Student: The target is the murein hydrolase activator EnvC from Acetobacteraceae, or possibly one domain of it.

Target sequence: MAGRVVSQFGADGTTGQTWSTPPGARVVSPCSGQVAFADTFRSYGLLLIMDCGDGYHVVLSGLDRLDAGVGQKVSAGEAVGQMGRPSSGRPSLYVELRRRGRAVDPRPWLAGNGRTG

Starting minibinder, 68 residues: MPEIIIAESKKELIERLKDILKENPNADIEIEPIEAYDKDGKVYTKGVIVIDKKTKKEIALIVYIKEQ

Predicted starting complex, target first:
């Protein structure tokens, strides 16, 4: 995923990361899995949750466009959406990794191919 | 950013919702049920969105995913 982490897992009580991305950046799936949830958060942009298997789920929030729907199987690195082009500044992507319902540090998992376990 | 909670069951979803309400005792709360359907029309995910009615901002999303 293109971008820079501007809020790290655990900072200020957060359970995920916030990325500053280029405008219009393509958002890719961090895992080979299946889209579990895809809908609009009116205040926070579009939300996508991936079912990555082995109890892993990835939450992606802040997309401007979703290119994958619930039940769709996707490969790691496959585009699933796109970031917006705000009138000022850079868009923000929120990323959270959960294992069996518990939020975990996504850095080791994202540095791999998004499949562990 | 709203709190995203992935529960393992409907029971856990209800427990987490109670926790959100306790953590926001002075908020004027709206709870919106949600469902996501797969390509075969079967429910893949159920949950709720917890919304602050004054600000119209989402406080939390609590879901459980049946096909884990």
């Amino acid at each position: 995923m293109a971008g820079r982490v501007v809020s790290q897992f655990g900072a200020d009580g957060t359970t995920g990361q916030t990325w500053s991305t280029p405008p219009g950046a393509r958002v890719v799936s961090p895992c080979s899995g299946q889209v579990a949830f895809a809908d609009t958060f009116r205040s926070y942009g579009l939300l996508l949750i991936m079912d990555c298997g082995d109890g892993y789920h990835v939450v992606l929030s802040g997309l401007d466009r979703l290119d994958a729907g619930v039940g769709q199987k996707v490969s790691a690195g496959e585009a699933v959406g796109q970031m917006g082009r705000p009138s000022s500044g850079r868009p923000s992507l929120y990323v959270e990794l959960r294992r069996r319902g518990r939020a975990v540090d996504p850095r080791p998992w994202l540095a791999g191919n998004g499949r562990t376990g | 950013m709203p709190e995203i909670i992935i529960a393992e069951s409907k029971k856990e979803l209800i427990e987490r919702l109670k926790d959100i309400l306790k953590e926001n005792p002075n908020a004027d709360i709206e709870i919106e049920p949600i469902e996501a359907y797969d390509k075969d029309g079967k429910v893949y995910t159920k949950g709720v969105i917890v919304i602050d009615k004054k600000t119209k901002k989402e406080i939390a999303l609590i879901v459980y995913i049946k096909e884990q």

What is the site like?

Tutor: It is a surface of strands and loops, where the target's nonpolar F37, F41, V59 and V70 lie among charged residues such as D39, D51 and R98. The binder meets it mainly with its own strands. All the structures, and every verdict on whether binding rises, falls or holds, are computed rather than measured.

Student: True or false: the binder change A7V strengthens binding.

Tutor: False; predicted binding is essentially unchanged. Neither alanine nor valine at this loop position keeps a contact with the target. The starting design remains the current lead.

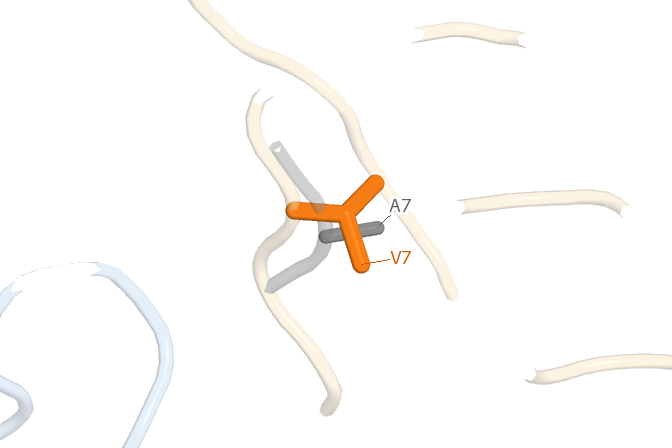
A7V, with no target residue near enough to draw; close-ups show old side chains in gray, new ones in orange and target residues in blue. The close-ups each come from a single predicted structure, whose polar contacts are dashed; the discussion ignores those that don't recur across predictions.

Student: Is K39V with Y44H and E58L favourable or unfavourable?

Tutor: Unfavourable, by prediction. In the current lead, binder K39 grazes target V70, binder Y44 hydrogen-bonds to target D51, and binder E58 hydrogen-bonds to target R42 and S43. Leucine cannot make those side-chain bonds, but the mutant has no reliable modelled placement, so the cause is uncertain.

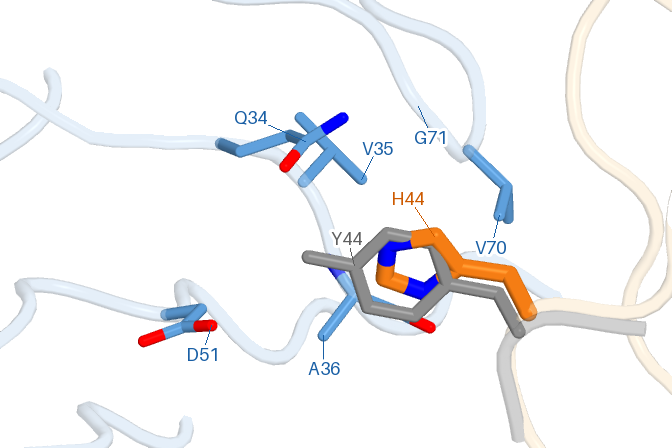
Y44H with target Q34, A36, D51, V70 and G71.

Student: Up, down or flat: binding after I4Y, Y37F and E67K?

Tutor: Predicted to go down. Binder I4, in the first strand, rests against target F41 and V59, while its backbone bonds to target R98. Binder Y37 only brushes the target, and E67 has no lasting contact. Tyrosine may crowd position 4, though no trustworthy pose confirms that.

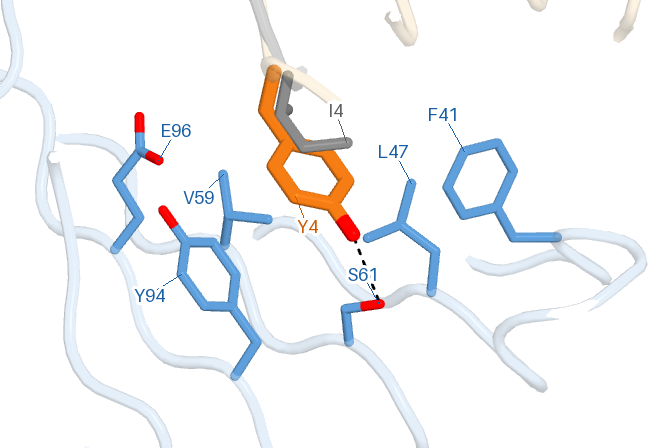
I4Y with target F41, L47, V59 and Y94.

Student: Do M1V, I4W and E58T leave binding better or worse than the current lead's?

Tutor: Worse, as modelled. The mutant shortens binder M1, which lies against target S61 and Y94, shortens E58, and again puts a large ring at position 4. Crowding is plausible, but the complex is too uncertain to blame one change.

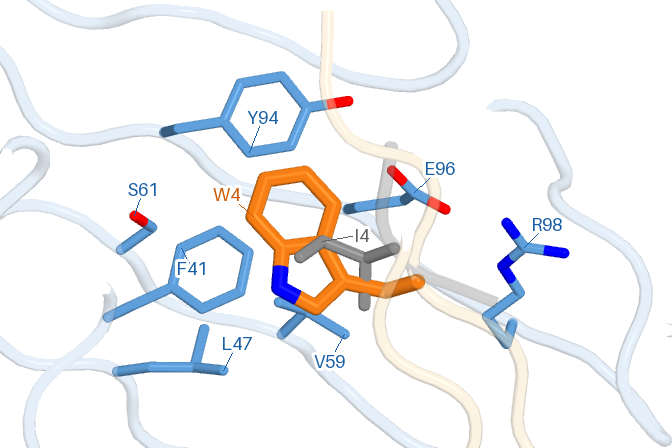
I4W with target F41, L47, V59 and R98.

Student: True or false: A36K with E67H strengthens binding.

Tutor: True, predicted binding improves. In the second strand, binder K36 keeps alanine's contacts with target F37 and V70 and adds a salt bridge to target D39. Lysine suits this spot, offering a nonpolar stem and a positive tip. Binder H67 only skims target Q34 and D51, so the bridge seems the likelier cause. Both changes enter the current lead.

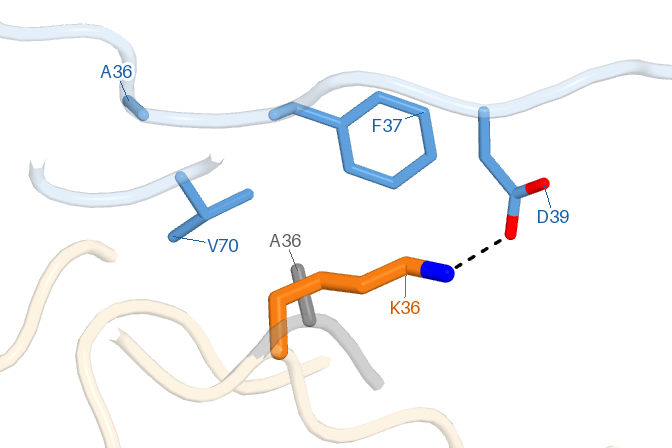
A36K with target A36, F37, D39 and V70.

Student: Are I6P, A7V and D19E together favourable or unfavourable?

Tutor: Unfavourable in the prediction. Binder position 6, in the first strand, keeps target H57 but trades target I49 for R98, while positions 7 and 19 form no stable contacts. The binder shifts, gaining a salt bridge from its E3 to target R98 but losing some packing against target F37, F41 and R100. Those losses may outweigh the gain.

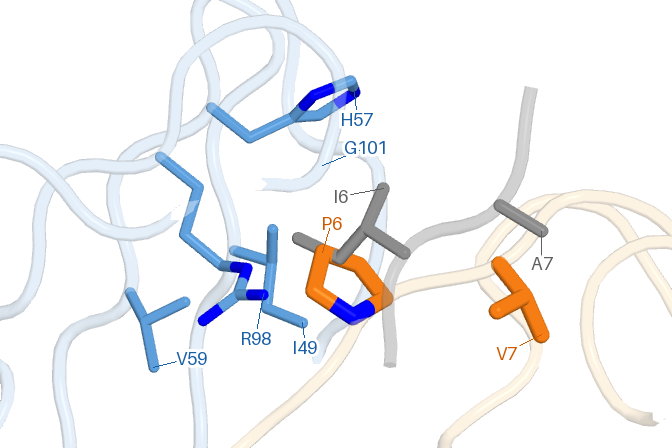
I6P and A7V with target I49, H57 and R98.

Student: Up, down or flat after K36D, Y44S and K57L?

Tutor: Down, computationally, with no dependable pose. Aspartate would put a negative charge beside target D39, and serine removes the ring lying against target V70 and G71. Either could hurt, whereas binder K57 has only a glancing contact to lose.

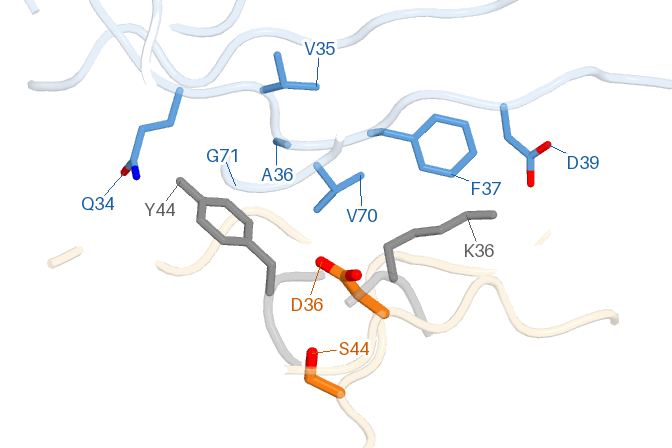
Y44S and K36D laid onto the earlier design's pose, with target Q34, F37, D39 and V70.

Student: Tell me whether the mutant with P2Q, E58Y and L61F binds the target better or worse than the current lead.

Tutor: Far worse, by prediction. All three original binder residues touch target F41, and L61 also meets target F37. Larger side chains may not fit this aromatic patch, although the mutant cannot be placed with confidence.

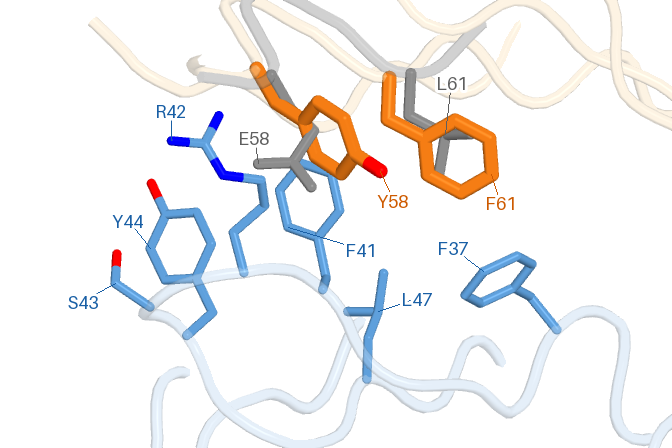
E58Y and L61F with target F37, F41, R42 and Y44.

Student: True or false: D38N, E58K and L61A strengthen binding.

Tutor: False; predicted binding gets much weaker. Alanine removes most of the side chain covering target F37 and F41, and lysine brings positive charge near target R42. Binder D38 hardly reaches the target. With no reliable pose, these explanations remain inferences.

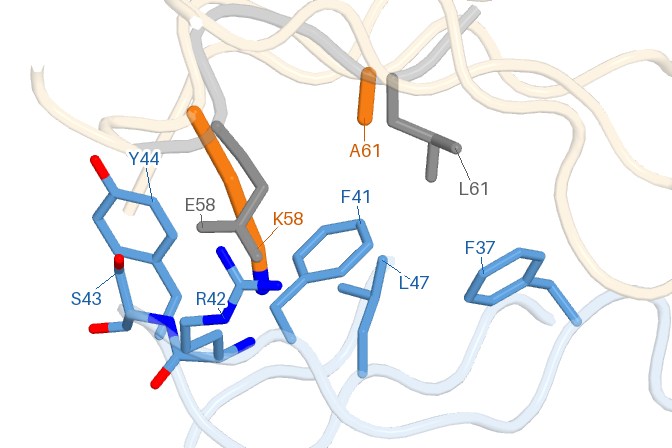
E58K and L61A laid onto the earlier design's pose, with target F37, F41 and R42.

Student: Is I34V favourable or unfavourable?

Tutor: Favourable, as computed. Isoleucine in the binder's second strand only grazes target F37, whereas valine settles against it. The smaller branched side chain may allow a closer fit, even though binder I6 loses target I49. V34 joins the current lead.

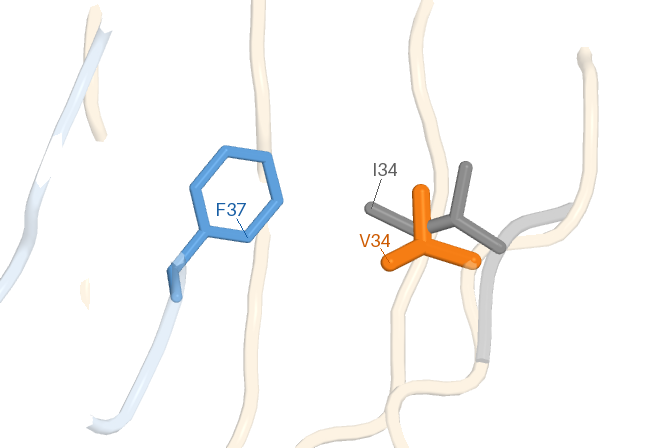
I34V with target F37.

Student: Up, down or flat after I6P, D19E and Y44F?

Tutor: Up, by a large predicted margin. Binder P6 adds target I49 to its contacts with H57 and R98. The longer E19 reaches from the helix to form a salt bridge with target R102, and binder E3 pairs with target R98. Binder F44 gives up hydrogen bonds to target Q34 and D51 but stays against Q34, V70 and G71.

I6P and D19E also appear in an earlier losing mutant, so the difference may lie in F44, V34 or the absence of A7V. All three changes are kept.

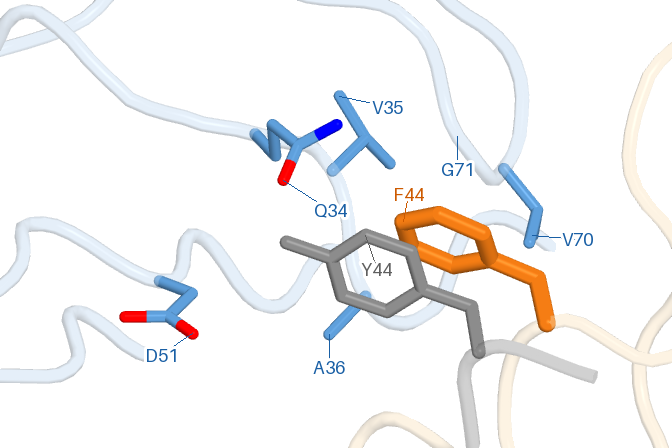
Y44F with target Q34, D51, V70 and G71.

Student: Does R16F leave binding better or worse?

Tutor: Far worse, in the model. Binder R16, on the helix, hydrogen-bonds to the backbone of target G101, despite sitting near the target's positive R98 and R102. Phenylalanine touches G101 without that bond. The binder also shifts, pulling its P2 and I4 off target F41, which may be the greater cost.

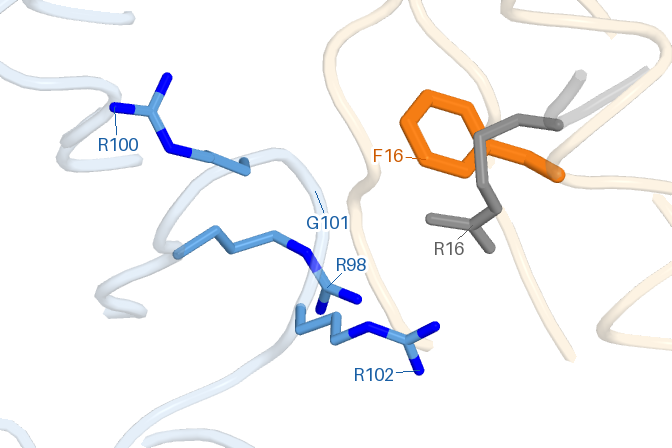
R16F with target R98, R100, G101 and R102.

Student: True or false: E3D, K36V and F44L strengthen binding.

Tutor: False; binding is expected to be much weaker, and no convincing pose emerges. Valine cannot form the salt bridge to target D39, aspartate may fall short of target R98, and leucine lacks the flat ring that covers target V70 and G71. Their separate effects are unknown.

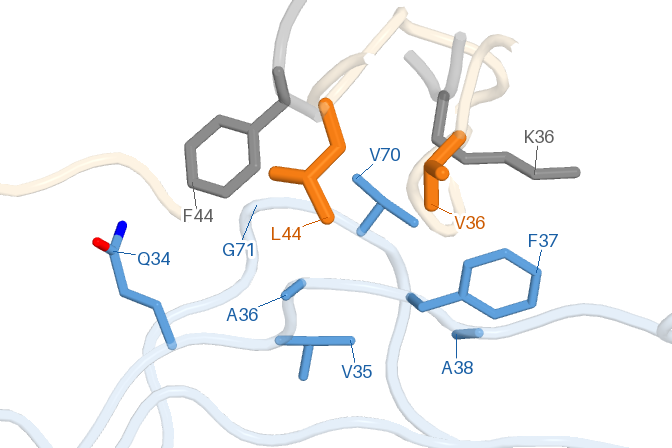
F44L and K36V laid onto the earlier design's pose, with target Q34, F37, V70 and G71.

Student: Is R16F with L61M and K66V favourable or unfavourable?

Tutor: Favourable, by prediction. Binder F16 now lies against both G101 and R102 of the target, without arginine's like-charge repulsion. In the fourth strand, M61 keeps leucine's contacts with target F37 and F41, while V66 has no settled partner. Flexible methionine may help accommodate F16, but the contacts do not establish why R16F fares so differently in company. All three are carried forward.

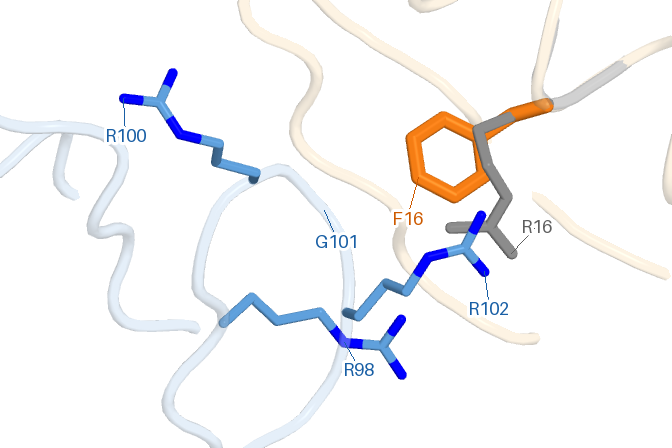
R16F with target R98, R100, G101 and R102.

Student: Up, down or flat after E58P?

Tutor: Flat, in the prediction. Binder E58 by now has a salt bridge to target R42 and a hydrogen bond to target Y44. Proline loses both but still rests against those residues, suggesting that packing is enough here. The current lead keeps E58.

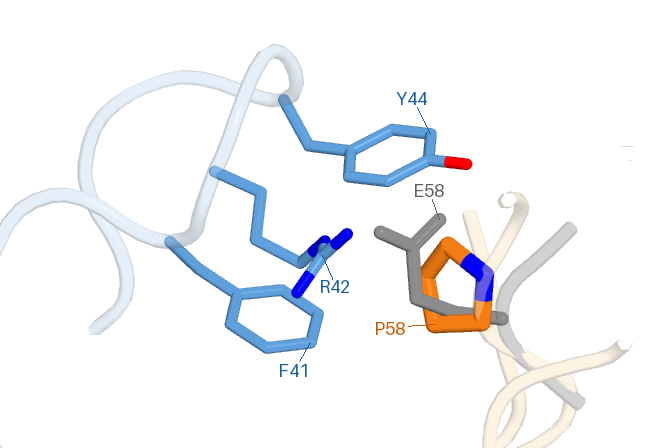
E58P with target F41, R42 and Y44.

Student: Is binding better or worse with P2V and F44Y?

Tutor: Worse, as computed. Binder V2 keeps proline's contacts with target F41 and Y44. The restored binder tyrosine hydrogen-bonds to target Q34 instead of packing against it, and binder E58 loses its packing with target Y44. That fits a preference for phenylalanine, though P2V could be responsible.

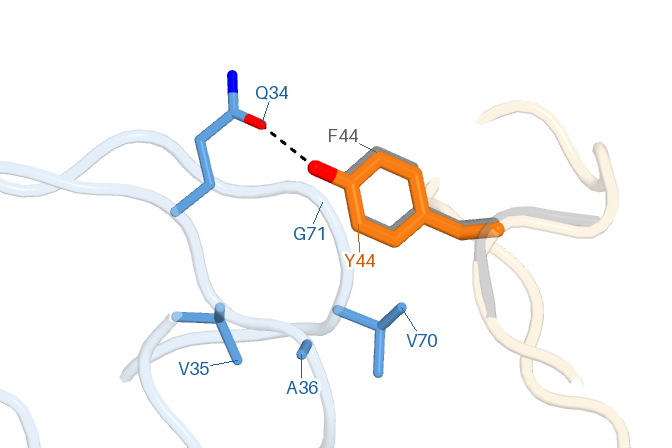
F44Y with target Q34, V70 and G71.

Student: True or false: Y37M strengthens binding.

Tutor: False; predicted binding falls sharply. Binder Y37 only brushes target V70 and methionine holds no contact, which hardly explains so large a drop. However, the binder moves, and its P2 and I4 leave target F41. The tyrosine may support the binder's shape or orientation.

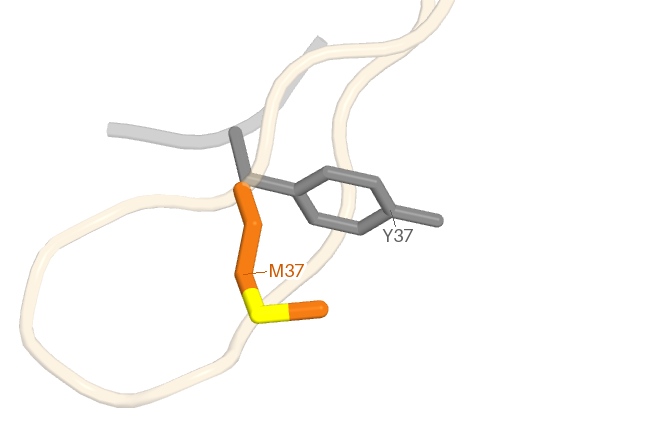
Y37M, with the old binder laid onto the new pose and no target residue near enough to draw.

Student: Is P6K favourable or unfavourable?

Tutor: Strongly unfavourable in the prediction. Lysine gains a salt bridge to target D51 and a backbone hydrogen bond to target H57, but loses proline's contact with target R98. Binder I4, I5 and F16 also lose target L47, G101 and R102, respectively. The new polar bonds apparently cannot repay that lost packing.

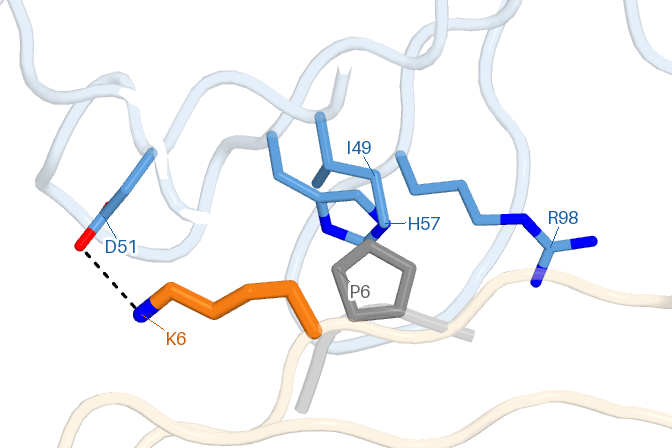
P6K with target I49, D51, H57 and R98.

Student: Which design comes out best overall?

Tutor: The one carrying I6P, R16F, D19E, I34V, A36K, Y44F, L61M, K66V and E67H. It is predicted to bind far better than the start, with a confidently modelled interface.

Its sequence: MPEIIPAESKKELIEFLKEILKENPNADIEIEPVEKYDKDGKVFTKGVIVIDKKTKKEIAMIVYIVHQ

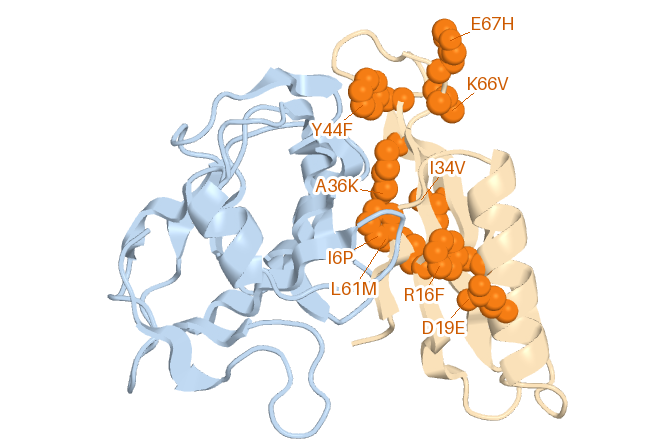
The final complex, with the target pale blue, the binder pale orange and side chains that differ from the start as orange spheres.

Student: So what does this target want from a binder?

Tutor: The predictions favour modestly sized nonpolar side chains over target F37 and F41: binder P2, I4, V34 and M61. Binder I4 also bonds through its backbone to target R98, P6 sits compactly against target H57, and F44 covers target V70 and G71. Around that core they favour complementary charges, with binder K36 facing target D39, and binder E3 and E19 facing target R98 and R102. Many of these choices appear only in combinations, so their individual worth is uncertain.

Binder position 58 tolerates proline, while F16 is favoured only alongside M61 and V66. The predictions argue against methionine at 37 and lysine at 6 and, less directly, against large rings at 4, loss of lysine at 36, and alanine or phenylalanine at 61. Above all, they disfavour giving up established packing, especially on target F41, even when a new salt bridge comes in exchange.